Engineer: Which surface does the binder cover? The target is the UPF0145 protein MAB_3451c from Mycobacteroides abscessus, and the binder is an antibody Fv, numbered sequentially along each chain.

Target: MIIVTSNDIPGYKIAAVFGEVFGLTVRSRHIGSNLAASFKSIAGGELKGITQLLHESRREALARLAAEAEARGANAVVAFRFETTEYANTGVEVCAYGTAVGIQPIQ

Starting design: VH: QITLKESGPTLVKPTQTLTLTCSFSGFSLATSPANVGWIRQPPGKALEWLALISRYDNKMHTTSLKTRLTISKDTSKNQVVLTMTNMDPVDTATYYCARSRLPDSGIYPVADIWGQGTTVTVSS VL: ELVLTQPPSVSAAPGQKVTISCSGSSSNTGKSPFSWYQQLPGTAPKLLIYDNNKRPSGIPDRFSGSKSGTSATLGITGLQTGDEADYYCGTYDFSTWLNVFGGGTELTVL

Backbone model:
């Protein structure tokens, strides 16, 4: 599965469009309480524990996006984006979304 | 462990309709990116994809048999059904259920998991 | 129509190396990578090589693949009697959105 933020992929043409797809993860605002307690912040520096958690959440959302695209018959996603939203008092949503497409090599 | 199992008649008369069912376990069409479909192999001859179906009911059929083939699914039962009309002795073959997936970071599907096959003989 | 041509049979002794060729009938053959399938006697085919030269988990590295233009080659080193099987090449056909298979090659281990 090729996933890009651009509207096209050099060397390929879009031969089919399968519509919008998204992959969601929702994390409880309390799910990282032990993790946050273990990772005391370095003043003015990177919060490595939280950075790792965010990477994992985005990777999972992207994997779910890719799975939804393949399930439609797609082999690529174009115009891919992430969005994050605080979901009420329950947690933070990470959403990966884009347009699922079928691509072919340009002759 | 992922398994695919074919079921249906082993003997069919010419002009009859063949119905084959694929039952699978270890993955679900409801949650899996995989496509499921049918490949046949006449005795001593090459493999040929017949049809594929996705979770979202996108279907592919081999062009030469498109008017004779119907593929459908029951996601709740993890089943895929092939119907082939107007059977002829040349359609005698082993029929395989197969899973089609994109391999790691690939954009070209492959048949990564196969059933054991069921032999269908078309004879008077 | 995309046609993949393989030799009908090949043979070699245990421990030797053997190669199996696969040739495409048109320029469209070179646009998609090749796959290889092993069919042991009385069993279903199994995916052996994908994306020209990649092995699924559980396939030993004595199996290798390569592509040159519209042709592909399966290589088997350290040949074992358990490698006696039919071998099929395959490639993706964008005109049908389905894979096409070669006619198959019977490997005999002498």

Analyst: The heavy chain covers a helical stretch of the target from Ala67 to Arg72, plus a largely hydrophobic patch formed by Met1, Ile2, Tyr12, Asn75 and Ile103. The light chain lies mainly along the target's C-terminal end, around Gln104 and Pro105. All structures and binding outcomes here are computed, not measured.

Engineer: How would heavy p.Asn58Asp, in CDR-H2, change engagement with the target?

Analyst: It is predicted to weaken engagement, so the starting design remains the incumbent. Heavy Asn58 hydrogen-bonds to the backbone of target Arg72. Aspartate lacks the amide's donor group, which may matter, but the variant cannot be placed reliably on the target, so that explanation is tentative.

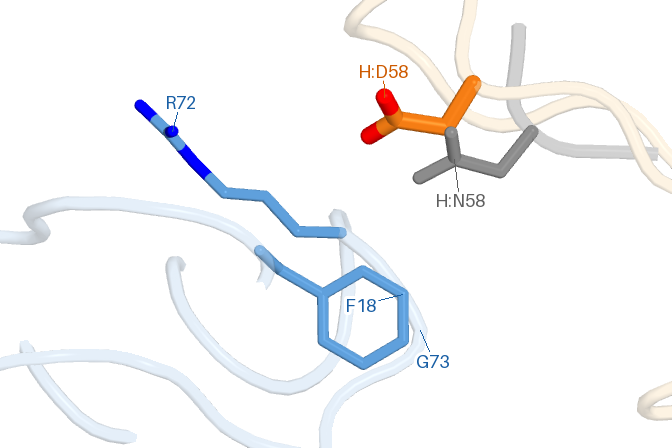
Heavy p.Asn58Asp beside target Phe18, Arg72 and Gly73, with the old side chain gray, the new one orange and target residues blue. In every panel, a dashed line is a polar contact in that particular model; the text goes by what most predictions agree on, which may be fewer bonds.

Engineer: Compare heavy p.Asn35Arg, in CDR-H1, with the incumbent. Which binds more tightly?

Analyst: The variant, by prediction, and it becomes the incumbent. Heavy Asn35 only grazes target Glu70 and Ala71; arginine also brushes Gly73. Heavy Ser54 settles against target Ala71, while heavy Arg55 loses that contact and its salt bridge to target Glu68, and heavy Asn58 loses its backbone hydrogen bond. A long, positive side chain may suit the exposed carbonyls at the helix's end, though these light contacts hardly explain the gain.

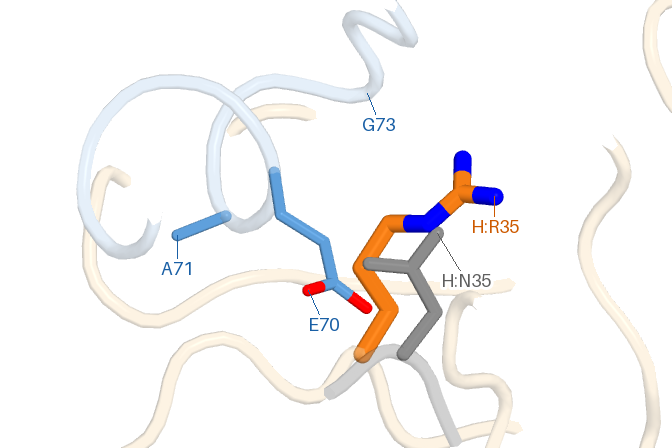
Heavy p.Asn35Arg with target Glu70, Ala71 and Gly73.

Engineer: With light p.Ser32Gln, would you call the result a stronger or weaker binder?

Analyst: Neither; predicted binding is comparable, and the incumbent stays. Neither side chain at this CDR-L1 position keeps a stable hold on the target. Neighboring light Lys31 gains contact with target Pro105, without evident benefit.

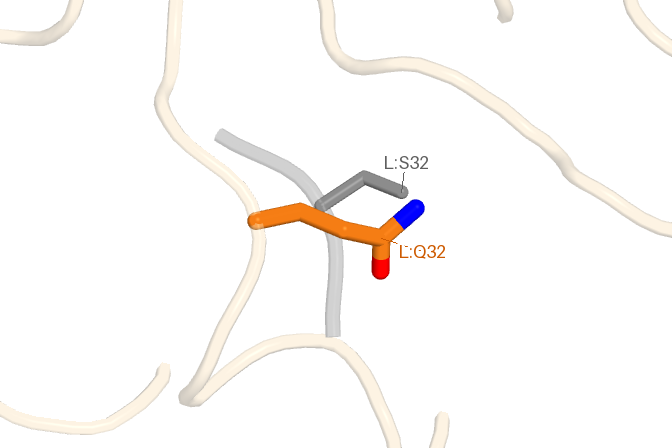
Light p.Ser32Gln, with no target residue near enough to draw.

Engineer: Suppose someone swaps in heavy p.Asn58Trp. Is that an upgrade?

Analyst: No, more of a wash in the predictions, so it is not kept. In the incumbent, heavy Asn58 rests against target Arg72. The larger indole also covers target Phe18 and Gly73, and heavy Arg55 recovers its contacts with target Glu68 and Ala71. Touching more of the target does not automatically make a better design.

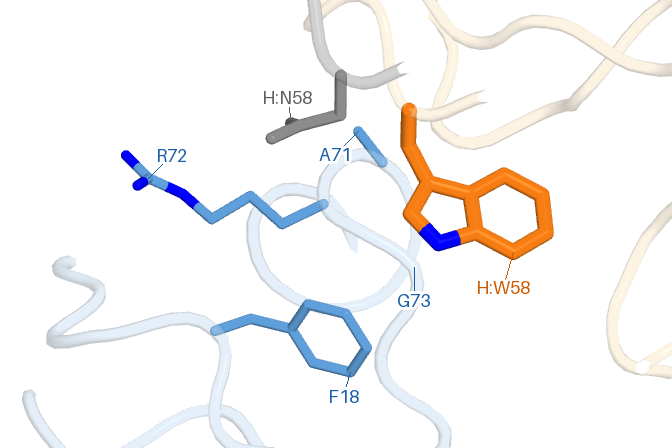
Heavy p.Asn58Trp with target Phe18, Ala71, Arg72 and Gly73.

Engineer: Does combining heavy p.Asn58Asp, heavy p.Ser100Thr and light p.Ser32Gln enhance affinity over the incumbent?

Analyst: Yes, predicted affinity is enhanced, and all three are carried forward. Heavy Asp58 only skims target Ala71 and Arg72, where asparagine leans on Arg72. Heavy position 100, in CDR-H3, and light position 32 make no lasting target contact before or after. Heavy Arg55 replaces heavy Ser54 against target Ala71, and light Lys31 meets target Pro105.

These contacts do not explain the improvement, and no one mutation can take credit. The aspartate alone fares worse in the starting design, the glutamine alone is neutral, and the threonine is not tested separately.

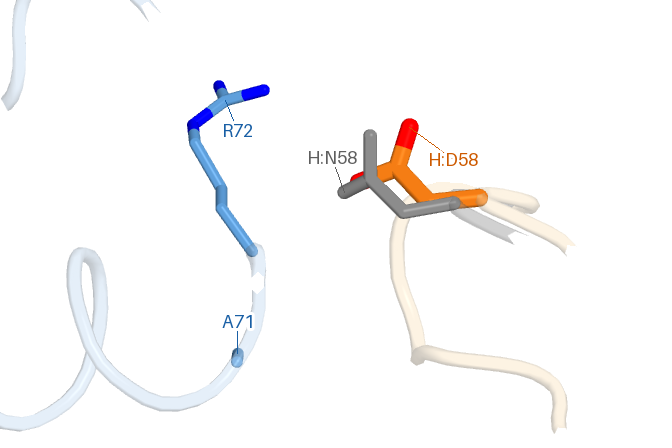
Heavy p.Asn58Asp with target Ala71 and Arg72.

Engineer: Should heavy p.Pro33Leu bind worse than this incumbent?

Analyst: Yes, far worse by prediction, and it is dropped. Both residues sit against target Ala67 and Glu70, though heavy Arg101 loses its packing against Glu70 in the variant. Proline's compact, rigid ring may shape CDR-H1 to fit the helix in a way leucine cannot.

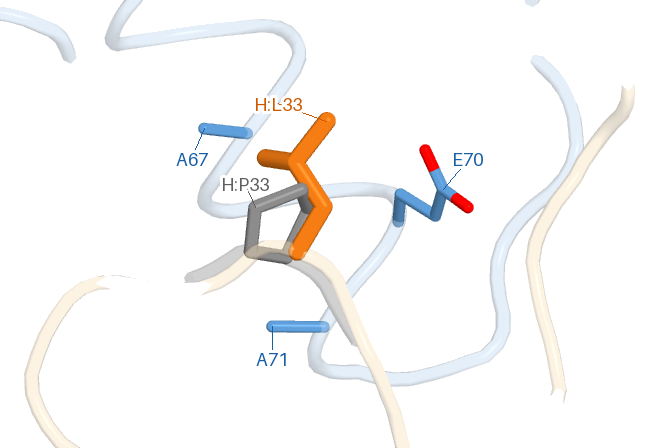
Heavy p.Pro33Leu with target Ala67, Glu70 and Ala71.

Engineer: How would heavy p.Arg55Tyr, p.Tyr56Gln and p.Asp58Ser, all in CDR-H2, change engagement?

Analyst: Together they weaken modelled engagement greatly, so the incumbent stands. Heavy Tyr55 keeps arginine's contact with target Ala71, and heavy Ser58 is as marginal a contact as aspartate. The clearest change is at heavy position 56: tyrosine lies across target Glu68, Ala71 and Arg72, whereas glutamine hydrogen-bonds to Glu68 and Arg72 but packs only against Glu68. Those bonds may be poor compensation for a broad ring, although the three mutations cannot be separated here.

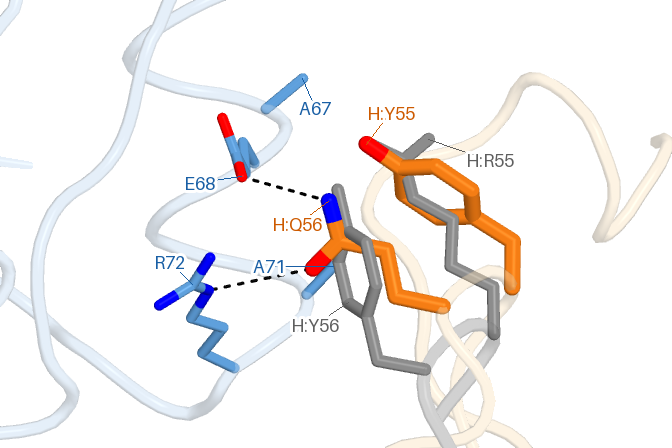
Heavy p.Tyr56Gln and p.Arg55Tyr with target Ala67, Glu68, Ala71 and Arg72.

Engineer: Which binds more tightly, heavy p.Tyr56Lys or the incumbent?

Analyst: The incumbent, by a wide predicted margin. Lysine forms a salt bridge with target Glu68 and still touches Ala71 and Arg72, but it brings a positive charge close to that arginine. Heavy Pro33 gains contact with target Ala71, while light Trp97 loses target Ala16. Repulsion and the loss of the ring plausibly outweigh the salt bridge.

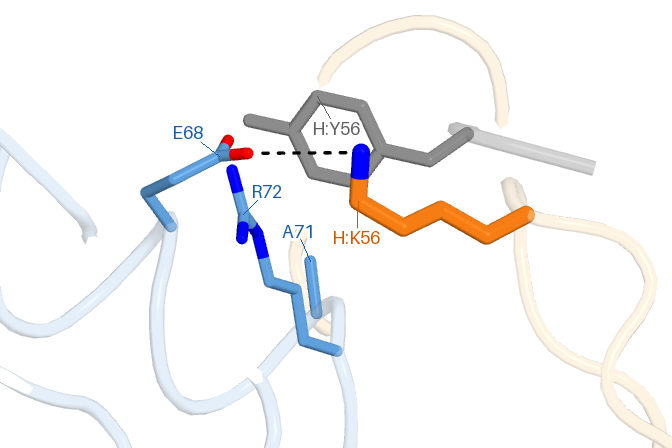
Heavy p.Tyr56Lys with target Glu68, Ala71 and Arg72.

Engineer: Would heavy p.Tyr56Arg make a stronger or weaker binder?

Analyst: Weaker, by prediction, so tyrosine stays. Arginine also pairs with target Glu68 while sitting against the like-charged Arg72. It gives up tyrosine's contact with target Ala71, which heavy Ser54 picks up. The penalty is smaller than with lysine, but both suggest that a neutral ring suits this spot between opposite charges better than a cation does.

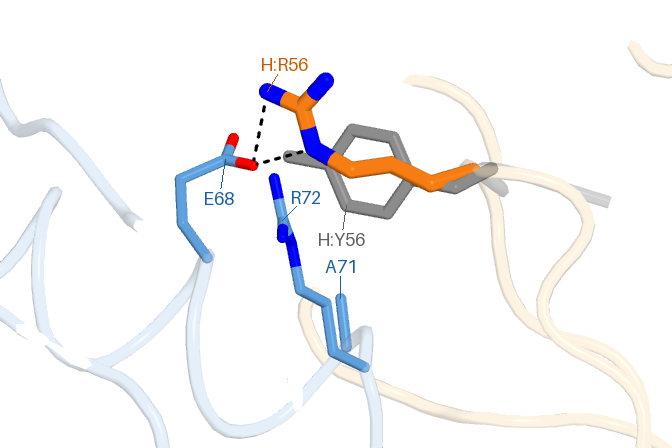
Heavy p.Tyr56Arg with target Glu68, Ala71 and Arg72.

Engineer: Would swapping in light p.Phe94Asn, in CDR-L3, be an upgrade?

Analyst: No, a predicted downgrade, and it is not kept. Light Phe94 rests against target Gln104. Asparagine preserves that contact and adds a backbone hydrogen bond, and light Trp97 also reaches Gln104. The contacts alone do not account for the decline; losing a large hydrophobic surface is one possible cause.

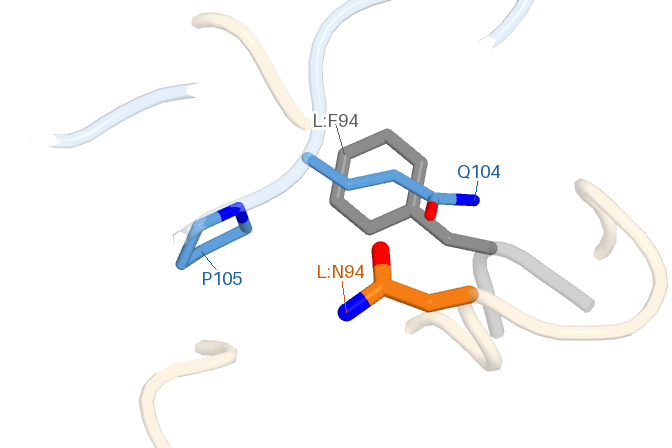
Light p.Phe94Asn with target Gln104 and Pro105, the old binder laid onto the new pose.

Engineer: Does a design with heavy p.Pro33Ser, p.Arg35Leu and p.Tyr108Phe show enhanced affinity?

Analyst: No, expected affinity is sharply diminished, and the incumbent holds. Heavy Ser33 keeps proline's contacts and adds a hydrogen bond to target Glu70. Heavy Leu35 lies against target Ala71 and Gly73, as arginine does in the incumbent. In CDR-H3, heavy Phe108 loses tyrosine's faint touch on target Pro105, and elsewhere heavy Tyr56 stops packing against target Glu68. The result fits a need for proline's rigidity, but any of the three could contribute.

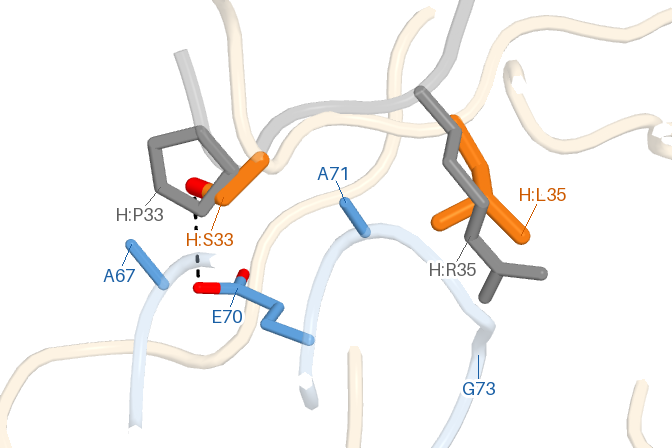
Heavy p.Pro33Ser and p.Arg35Leu with target Ala67, Glu70, Ala71 and Gly73.

Engineer: Should heavy p.Arg35Met and p.Tyr108Phe, together with light p.Pro33Leu, bind worse than the incumbent?

Analyst: Yes, much worse in the predictions, so none is retained. Methionine only grazes target Glu70, Ala71 and Gly73, where arginine sits firmly against the latter two. Heavy Phe108 this time rests on target Pro105, and light position 33 has no steady contact either way. Heavy Pro33 gains target Ala71, but packing is lost between heavy Tyr56 and target Glu68, and between heavy Ile107 and target Asn75. This design and the previous one both replace heavy Arg35 and Tyr108, so neither isolates the cause.

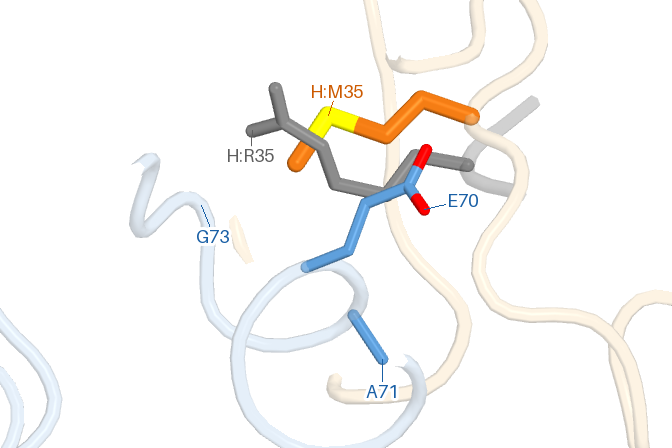
Heavy p.Arg35Met with target Glu70, Ala71 and Gly73.

Engineer: What would heavy p.Ile107Tyr, in CDR-H3, do to engagement?

Analyst: It is predicted to weaken it, and isoleucine stays. Heavy Ile107 nestles among target Ile2, Tyr12, Asn75 and Ile103, with a backbone hydrogen bond to Asn75. Tyrosine reaches only target Met1 and Ile2, and that bond disappears. The patch probably accommodates a branched aliphatic group better than a long ring with a polar tip.

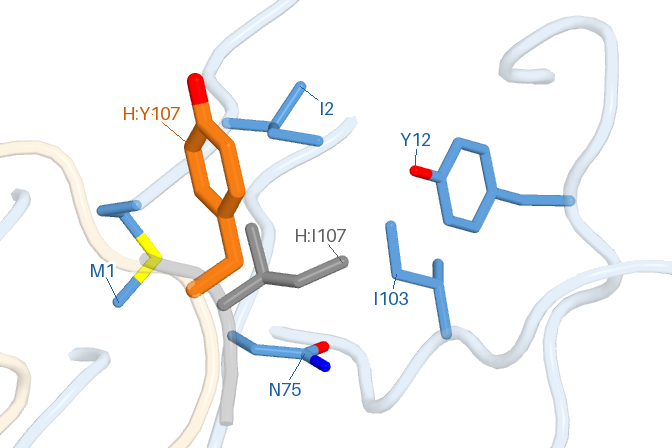
Heavy p.Ile107Tyr with target Met1, Ile2, Tyr12, Asn75 and Ile103.

Engineer: Compare the incumbent with a design carrying heavy p.Arg55Gln, heavy p.Tyr56Gln and light p.Lys31Leu. Which binds more tightly?

Analyst: The incumbent is predicted to, by far. Heavy Gln55 lets go of target Ala71, and heavy Gln56 merely brushes Glu68, so CDR-H2 loses much of its grip on the helix. Light Leu31 keeps lysine's contact with target Gln107 but not Pro105. Losing heavy Tyr56 is a likely contributor, given the single mutations there, though the other changes may matter too.

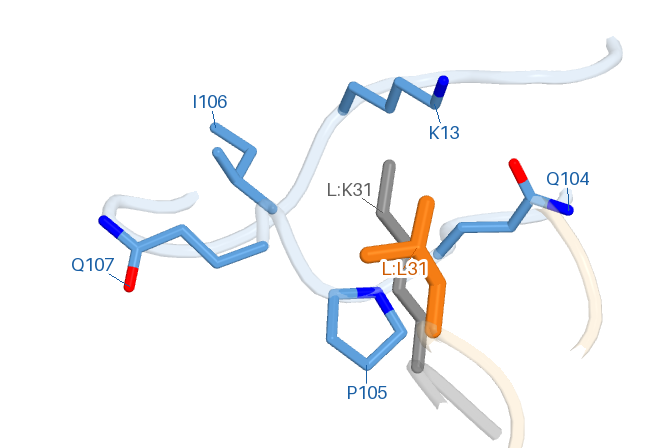
Light p.Lys31Leu with target Lys13, Gln104, Pro105, Ile106 and Gln107.

Engineer: With light p.Trp97Leu, in CDR-L3, would you call the binder stronger or weaker?

Analyst: Stronger, by prediction, and it becomes the incumbent. Tryptophan lies against target Ala16, whereas leucine meets Phe18. Polar contacts appear elsewhere: heavy Asp58 forms a salt bridge with target Arg72, heavy Tyr108 hydrogen-bonds to the backbone of target Ile103, and light Gln32 hydrogen-bonds to target Gln104.

In exchange, heavy Arg55 leaves target Ala71, heavy Gly106 loses its backbone bond to target Met1, and heavy Ile107 no longer packs against target Asn75. The smaller side chain may let the whole Fv settle differently, bringing earlier mutations into play.

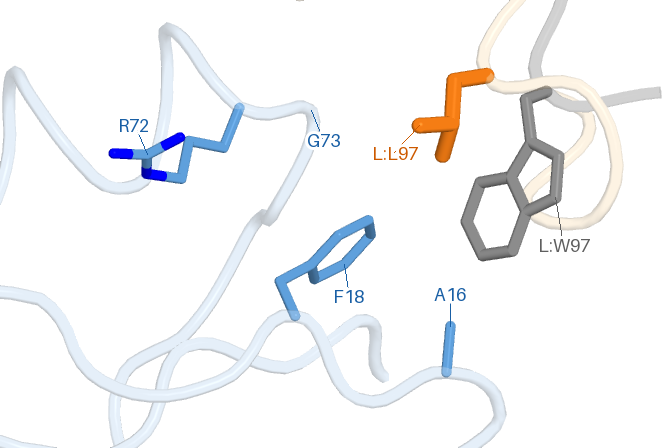
Light p.Trp97Leu with target Ala16, Phe18, Arg72 and Gly73.

Engineer: Which design is best overall?

Analyst: That one, carrying heavy p.Asn35Arg, p.Asn58Asp and p.Ser100Thr with light p.Ser32Gln and p.Trp97Leu. It is predicted to bind far better than the start, and its interface is modelled with confidence.

Final design: VH: QITLKESGPTLVKPTQTLTLTCSFSGFSLATSPARVGWIRQPPGKALEWLALISRYDDKMHTTSLKTRLTISKDTSKNQVVLTMTNMDPVDTATYYCARTRLPDSGIYPVADIWGQGTTVTVSS VL: ELVLTQPPSVSAAPGQKVTISCSGSSSNTGKQPFSWYQQLPGTAPKLLIYDNNKRPSGIPDRFSGSKSGTSATLGITGLQTGDEADYYCGTYDFSTLLNVFGGGTELTVL

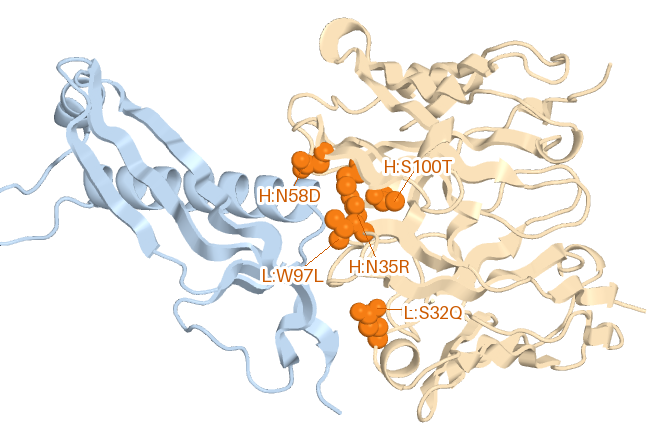
The final complex, with the target pale blue, the binder pale orange and side chains that differ from the start as orange spheres.

Engineer: What does this target want from a binder?

Analyst: Along the target helix, the predictions favor a rigid proline at heavy 33, a long, positive arginine at heavy 35 and a neutral aromatic tyrosine at heavy 56. Heavy Arg101 and Leu102 hold target Glu70 through a salt bridge and a backbone hydrogen bond, though neither is varied. Heavy Asp58 can pair with target Arg72, but its value appears to depend on the surrounding design.

Beyond the helix, they favor hydrophobic side chains of suitable size: branched heavy Ile107 against target Ile2, Tyr12 and Ile103, aromatic light Phe94 across target Ala16, Phe18 and Gln104, and leucine over tryptophan at light 97. Hydrogen bonds from heavy Tyr108, light Gln32 and light Tyr92 to target Ile103, Gln104 and Gly73, respectively, complete the modelled fit.

The predictions argue against replacing heavy Pro33, putting a positive charge at heavy 56 or enlarging heavy Ile107 to tyrosine. They also disfavor trading the rings at heavy 56 and light 94 for polar side chains, even when a new hydrogen bond or salt bridge results.